The starting design was a 65-residue minibinder set against the bacterial FAD assembly factor SdhE, which it met with its first and third helices. All structures and effects described here came from computation, and none from experiment.

Target sequence: MESLSTFKKRLLYQSQHRGMREMDFLLGAFGERIQRMPRSELKEFEFLLSFSDQTLYSLFFDEGPLPEGVSKSLVKEVLTFKKM

Starting design: QDRSNMSEKDYKIALDKVLKIAKKEKKKNGKVTKKTFEDAYKSNGMPLFEKRHKKFIKFLIKYFN

Predicted complex (target, then binder):
Amino acid sequence: MESLSTFKKRLLYQSQHRGMREMDFLLGAFGERIQRMPRSELKEFEFLLSFSDQTLYSLFFDEGPLPEGVSKSLVKEVLTFKKM
Amino acid sequence: QDRSNMSEKDYKIALDKVLKIAKKEKKKNGKVTKKTFEDAYKSNGMPLFEKRHKKFIKFLIKYFN
Repeated sequence: MESLSTFKKRLLYQSQHRGMREMDFLLGAFGERIQRMPRSELKEFEFLLSFSDQTLYSLFFDEGPLPEGVSKSLVKEVLTFKKM
Repeated sequence: QDRSNMSEKDYKIALDKVLKIAKKEKKKNGKVTKKTFEDAYKSNGMPLFEKRHKKFIKFLIKYFN
């Protein structure tokens, strides 16, 4: 089992290194939240990150469909996350 | 082939400049507007990506305000 620390570092890297700048901005900005996430939520985020930039761009910015198995509450949290 | 050949690397650089402009304007004026982003995109050579940035700008206005 991957350690929680290693898991967080890997997901942070993956969220910051997307093919589209809009995606790495949105998902990378969420990186501060990643640090406070338990393993179960990190697994939900990992699954979200497994989708293509095109799918995620449509989901987040073009009213695209929610893929099966993607947490709707996680999507909303990503879209509304702001640094305090 | 004209503007369609802007690489994603160049797009990332240009968008980073747009985001810095928006952060500065929010700090200075307390808010950003649609015009903030449209002007910034245009001055960074991105009007050819209108469909792409138009959808993202709606998010950015909410993000920065």

Binder helix 1 lay along the target's G19 to F25 stretch, with L15 against target R21 and E22, and with K12 and D16 forming salt bridges to target D24 and R21. On helix 3, F56, F59, L60 and Y63 together covered a hydrophobic patch of target F25, L26, F61 and L79. Binder R52 and K55 paired with target E22 and D62.

The first variant, L15H, ranked lower than the starting design. Leucine had rested against both target R21 and E22, whereas histidine reached only R21, and nearby binder Y11 lost its hold on E22, hydrogen bond included. The flat, polar ring may have fitted poorly against these long side chains.

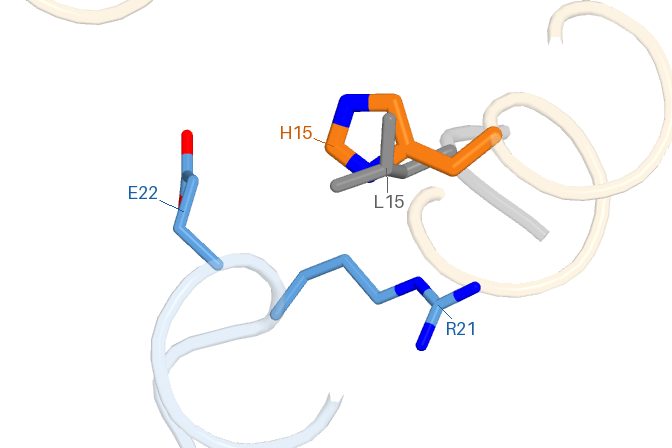
L15H beside target R21 and E22, with the old side chain in gray, the new one in orange and target residues in blue. Here and below, any dashes link polar atoms that lie close in one sampled model; the discussion ignores those that don't recur across predictions.

Combining L15M, R52Q and F56H gave a far poorer predicted binder. All three original residues had touched target E22, and the mutations removed a salt bridge to it while putting a polar ring against target F61. The variant could not be placed reliably on the target, and no one mutation could be blamed.

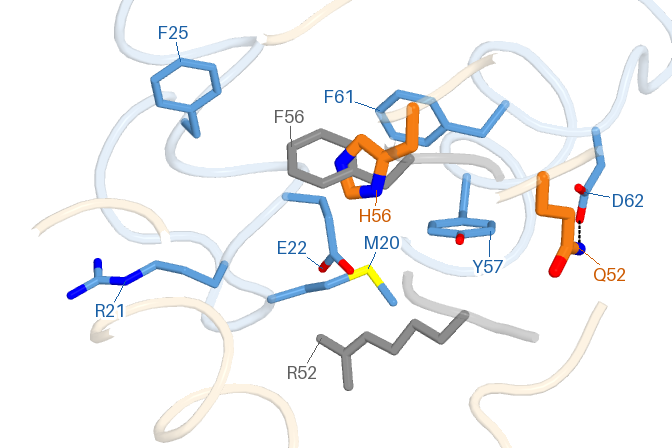
F56H and R52Q near target E22, Y57, F61 and D62.

L15N left predicted affinity about the same. The short asparagine only grazed target R21, and the binder shifted, losing the contacts of Y11 with target E22 and of K12 with target R21. Binder D2, however, now hydrogen-bonded to the backbone of target G19 and R21, which may have compensated. The starting design stayed in place.

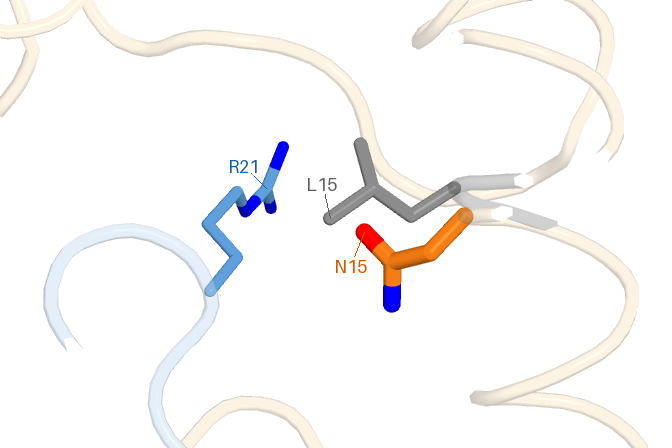
L15N near target R21, with the old binder overlaid on the new pose.

F59L was predicted to impair binding. Phenylalanine had spanned target F25, L26, F61 and L79, and the smaller leucine no longer reached L79. Binder R52 also lost its backbone hydrogen bond to target Y57. Although binder F56 gained contact with target F25, the patch appeared to need a larger side chain at position 59.

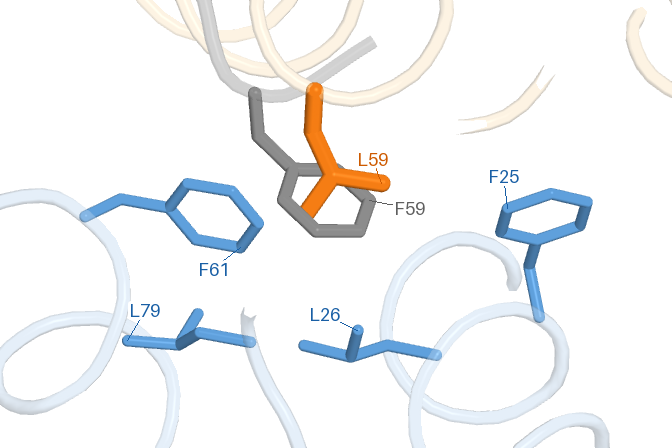
F59L among target F25, L26, F61 and L79.

With R52K the ranking hardly moved, and the mutation was not kept. Lysine gave up arginine's salt bridge to target E22 and the backbone hydrogen bond to target Y57, lying instead against target Y57, F61 and D62. The salt bridge thus seemed replaceable when the side chain found other contacts.

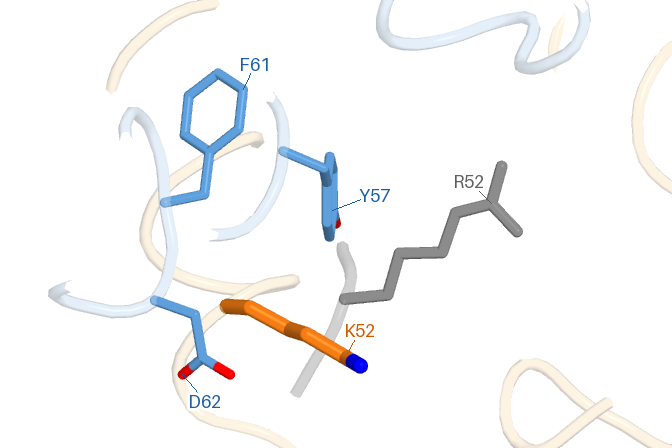
R52K beside target Y57, F61 and D62, with the old binder overlaid on the new pose.

R52I, at the same position, was predicted to bind worse. Isoleucine preserved the backbone hydrogen bond to target Y57 but lost target E22 and gained nothing in exchange. Its branched side chain may have been unable to settle where lysine had.

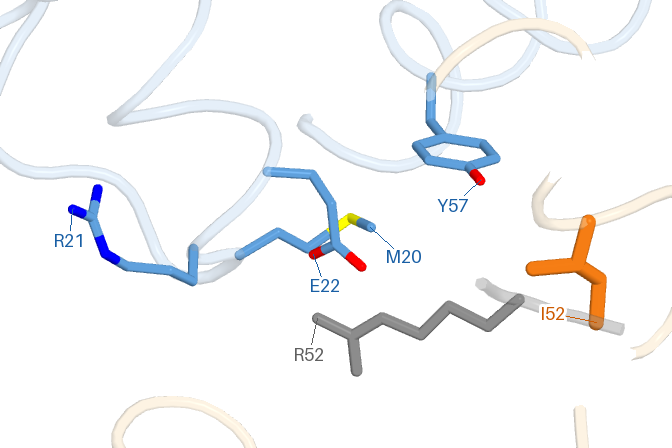
R52I near target M20, R21, E22 and Y57.

Predicted affinity decreased sharply with E8L, D16Q and Y63D, for which the modelling found no trustworthy complex. Binder E8 had hydrogen-bonded to the backbone of target R21, D16 had paired with that arginine's charge, and Y63 had lain against target F25. Losing the polar links or bringing a carboxylate near F25 could each have been costly, but the effects could not be separated.

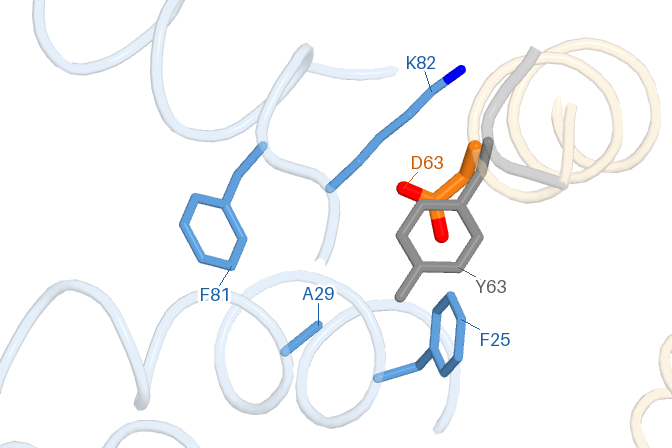
Y63D near target F25, A29, F81 and K82, with the variant overlaid on the earlier design's pose.

The K12Y variant ranked higher and became the best design so far. Lysine had touched target R21 and formed a salt bridge with D24. Tyrosine spread across target G19, M20, R21 and D24 and held D24 through a hydrogen bond, so the ring probably added useful surface while retaining a polar partner for the acid. Binder L19 also gained contact with target R21, and binder R52 with target D62.

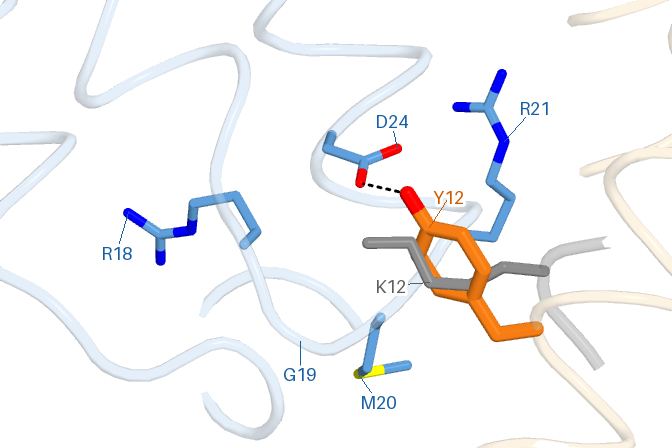
K12Y against target G19, M20, R21 and D24.

Added to that design, K62D made little predicted difference and was not carried forward. Lysine and aspartate alike only brushed target K82, so the charge reversal probably had little to act on. Binder N65 lost its backbone hydrogen bond to K82 without evident cost.

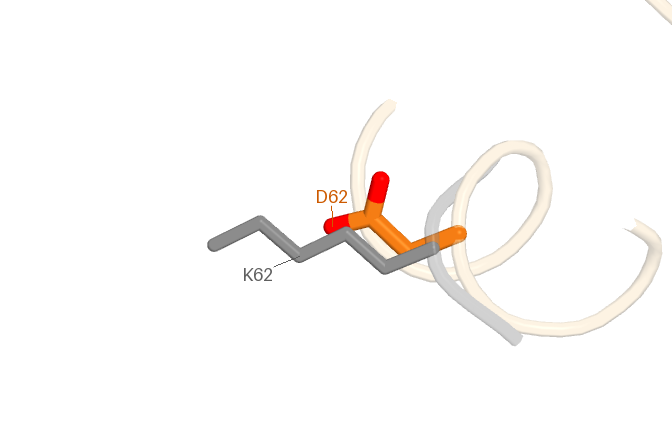
K62D, with no target residue near enough to be shown.

F59L together with L60M ranked far below the best design so far. Methionine kept position 60 against target F25, but leucine at 59 touched only target F61 and L79, leaving F25 and L26. This agreed with the result for F59L alone, although the larger drop could have reflected either L60M or the presence of Y12.

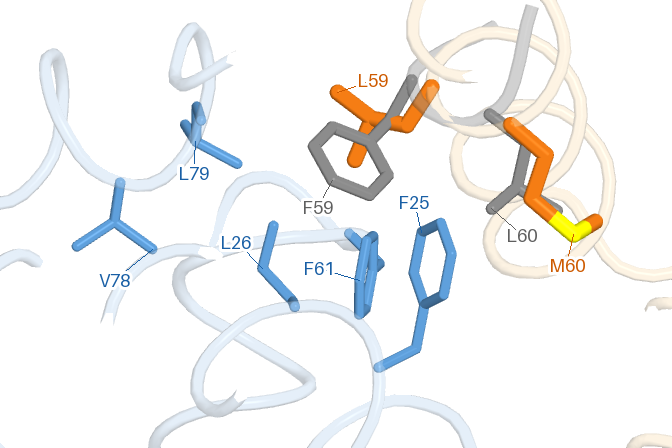
F59L and L60M near target F25, L26, F61 and L79.

The pair R52M and F59M was also predicted to bind much worse. Methionine at 52 touched target Y57 and D62, just as arginine did in the K12Y design. Methionine at 59 lost target F25, which binder F56 picked up. Removing the ring from 59 was a plausible cause, though neither mutation was tested alone.

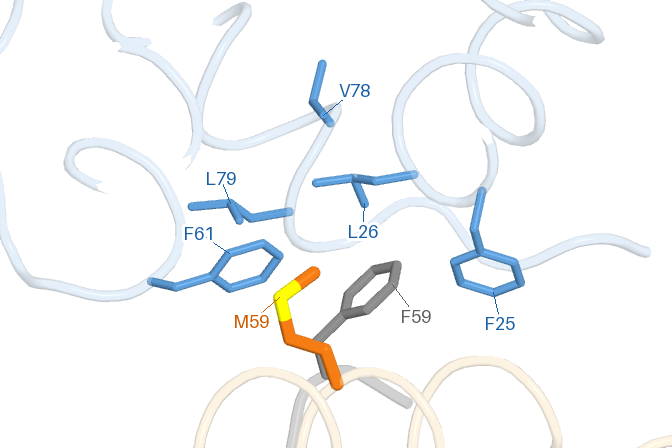
F59M among target F25, L26, F61 and L79.

A variant carrying R3P, Y12K and R52A was a poorer predicted binder. Binder position 3 had no lasting target contact before or after, and alanine at 52 still lay against target Y57 and D62, adding F61. The restored lysine touched target R21 and hydrogen-bonded to the G19 backbone but left M20 and D24. Binder F59 also lost target F61, while binder Y63 gained target F81 and K83. Undoing K12Y was a likely contributor, given its earlier benefit.

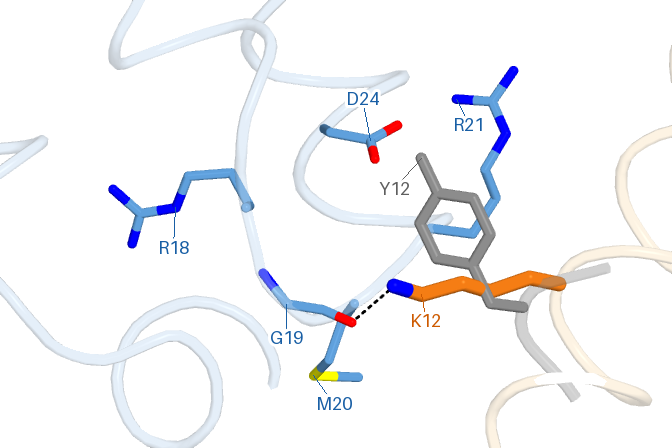
Y12K beside target G19, M20, R21 and D24.

L19I, F56L and N65Q together were predicted to impair binding severely, and the binder's placement became uncertain. L19 had bridged target R21 and F25, F56 had lain against target E22 and F61, and N65 had made a backbone hydrogen bond to target K82. Reshaping hydrophobic contacts on both helices at once may have been too disruptive.

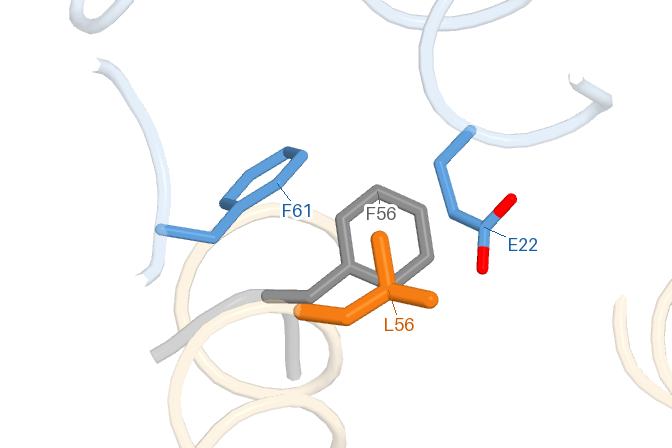
F56L near target E22 and F61.

With Y11N, D16E and L19F, predicted affinity decreased. Glutamate kept the salt bridge to target R21 and phenylalanine kept leucine's partners, target R21 and F25, but asparagine scarcely reached target E22. Binder Y12 also lost its packing against target M20 and D24, which may have eroded the benefit of that tyrosine.

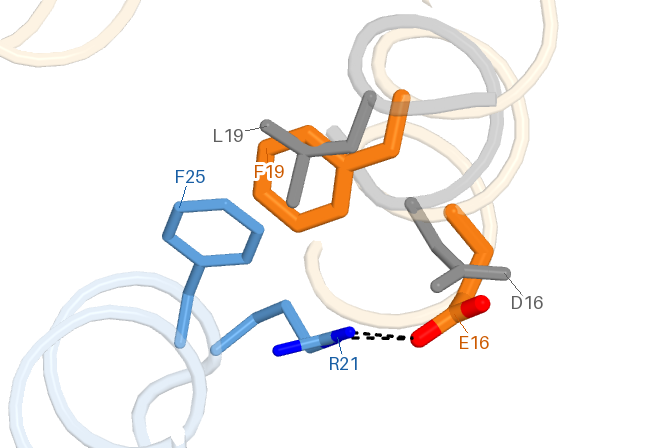
L19F and D16E beside target R21 and F25.

L19F by itself ranked lower too, so it could have contributed to the previous result. The ring touched target R21 and F25 just as leucine had, and the contacts did not explain the decline.

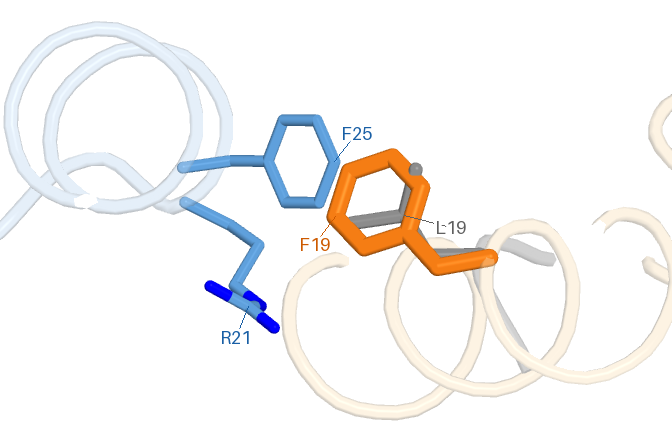
L19F against target R21 and F25.

R52S with F59Y was predicted to improve binding, and this variant replaced K12Y alone as the best design so far. Serine kept contact with target Y57 and D62, added F61 and hydrogen-bonded to Y57. Tyrosine preserved phenylalanine's full reach over target F25, L26, F61 and L79, which leucine and methionine had not. The new contacts appeared at position 52, but the credit could not be divided between the mutations.

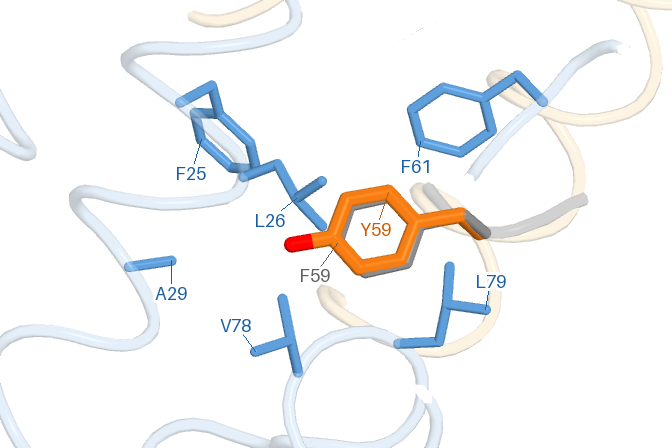
F59Y among target F25, L26, F61 and L79.

Adding Q1P, Y11H and K62F increased predicted affinity, and all three were carried forward. Proline brought the previously unengaged N-terminus against target M20 and Y57. Histidine at 11 only skimmed target E22, as tyrosine had by this stage. Phenylalanine at 62 lay against target T80 and K82 and made a backbone hydrogen bond to K82, which lysine had hardly reached. The gain may have come from extending the interface at either end of the binder, or both.

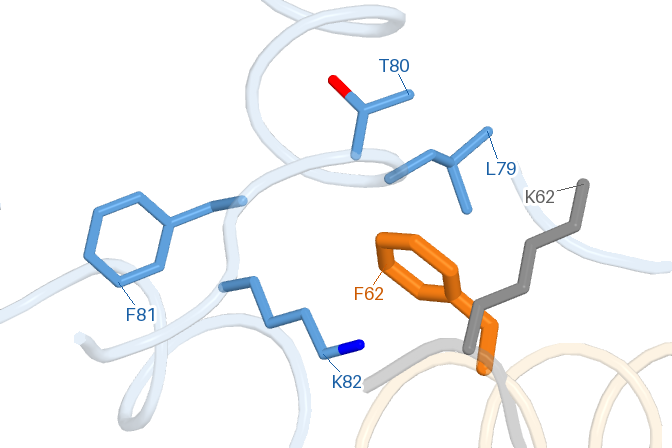
K62F beside target T80 and K82.

F56K, made on that design, ranked far lower and yielded no dependable binding arrangement. Phenylalanine had sat against target E22 and F61. Lysine might in principle have paired with E22, but it replaced a large nonpolar ring beside F61 with a charge. The result suggested that this ring mattered, consistent with the combinations containing F56H and F56L.

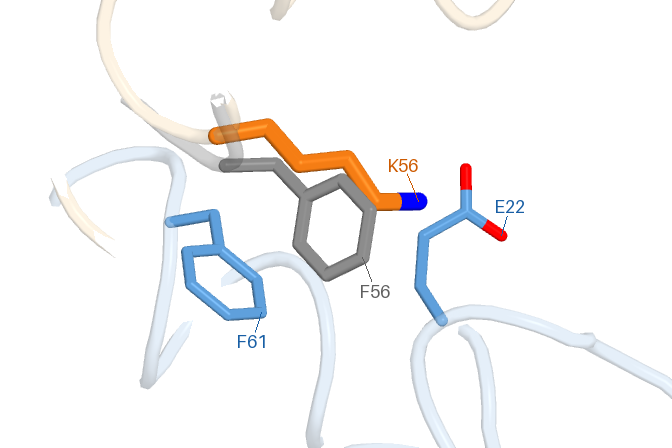
F56K near target E22 and F61, with the variant overlaid on the earlier design's pose.

The best design overall carried Q1P, Y11H, K12Y, R52S, F59Y and K62F. It was a far better predicted binder than the starting design, and its interface was modelled with confidence.

Final design: PDRSNMSEKDHYIALDKVLKIAKKEKKKNGKVTKKTFEDAYKSNGMPLFEKSHKKFIKYLIFYFN

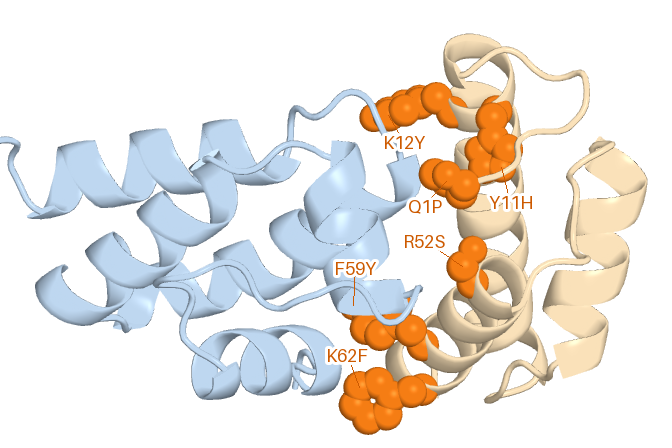
The final complex, with the target in pale blue, the binder in pale orange and side chains that differ from the start as orange spheres.

Taken together, the predictions favored aromatic cover for the target's F25, L26, F61 and L79 patch: phenylalanine at binder position 56 and phenylalanine or tyrosine at 59, supported by L60, Y63 and F64 around target F25. Along the target's G19 to D24 stretch, they favored a tyrosine at 12 that could both pack and hydrogen-bond to D24. The best design also retained leucines at 15 and 19 and an acid at 16 facing target R21.

Binder position 52 did not appear to need a charge, and serine fitted against target Y57, F61 and D62. That serine, the proline at 1 near target M20 and Y57, and the phenylalanine at 62 near target T80 and K82 were each favored only as part of a combination. The predictions argued against lysine at 56, smaller nonaromatic side chains at 59, isoleucine at 52, histidine at 15 and phenylalanine at 19.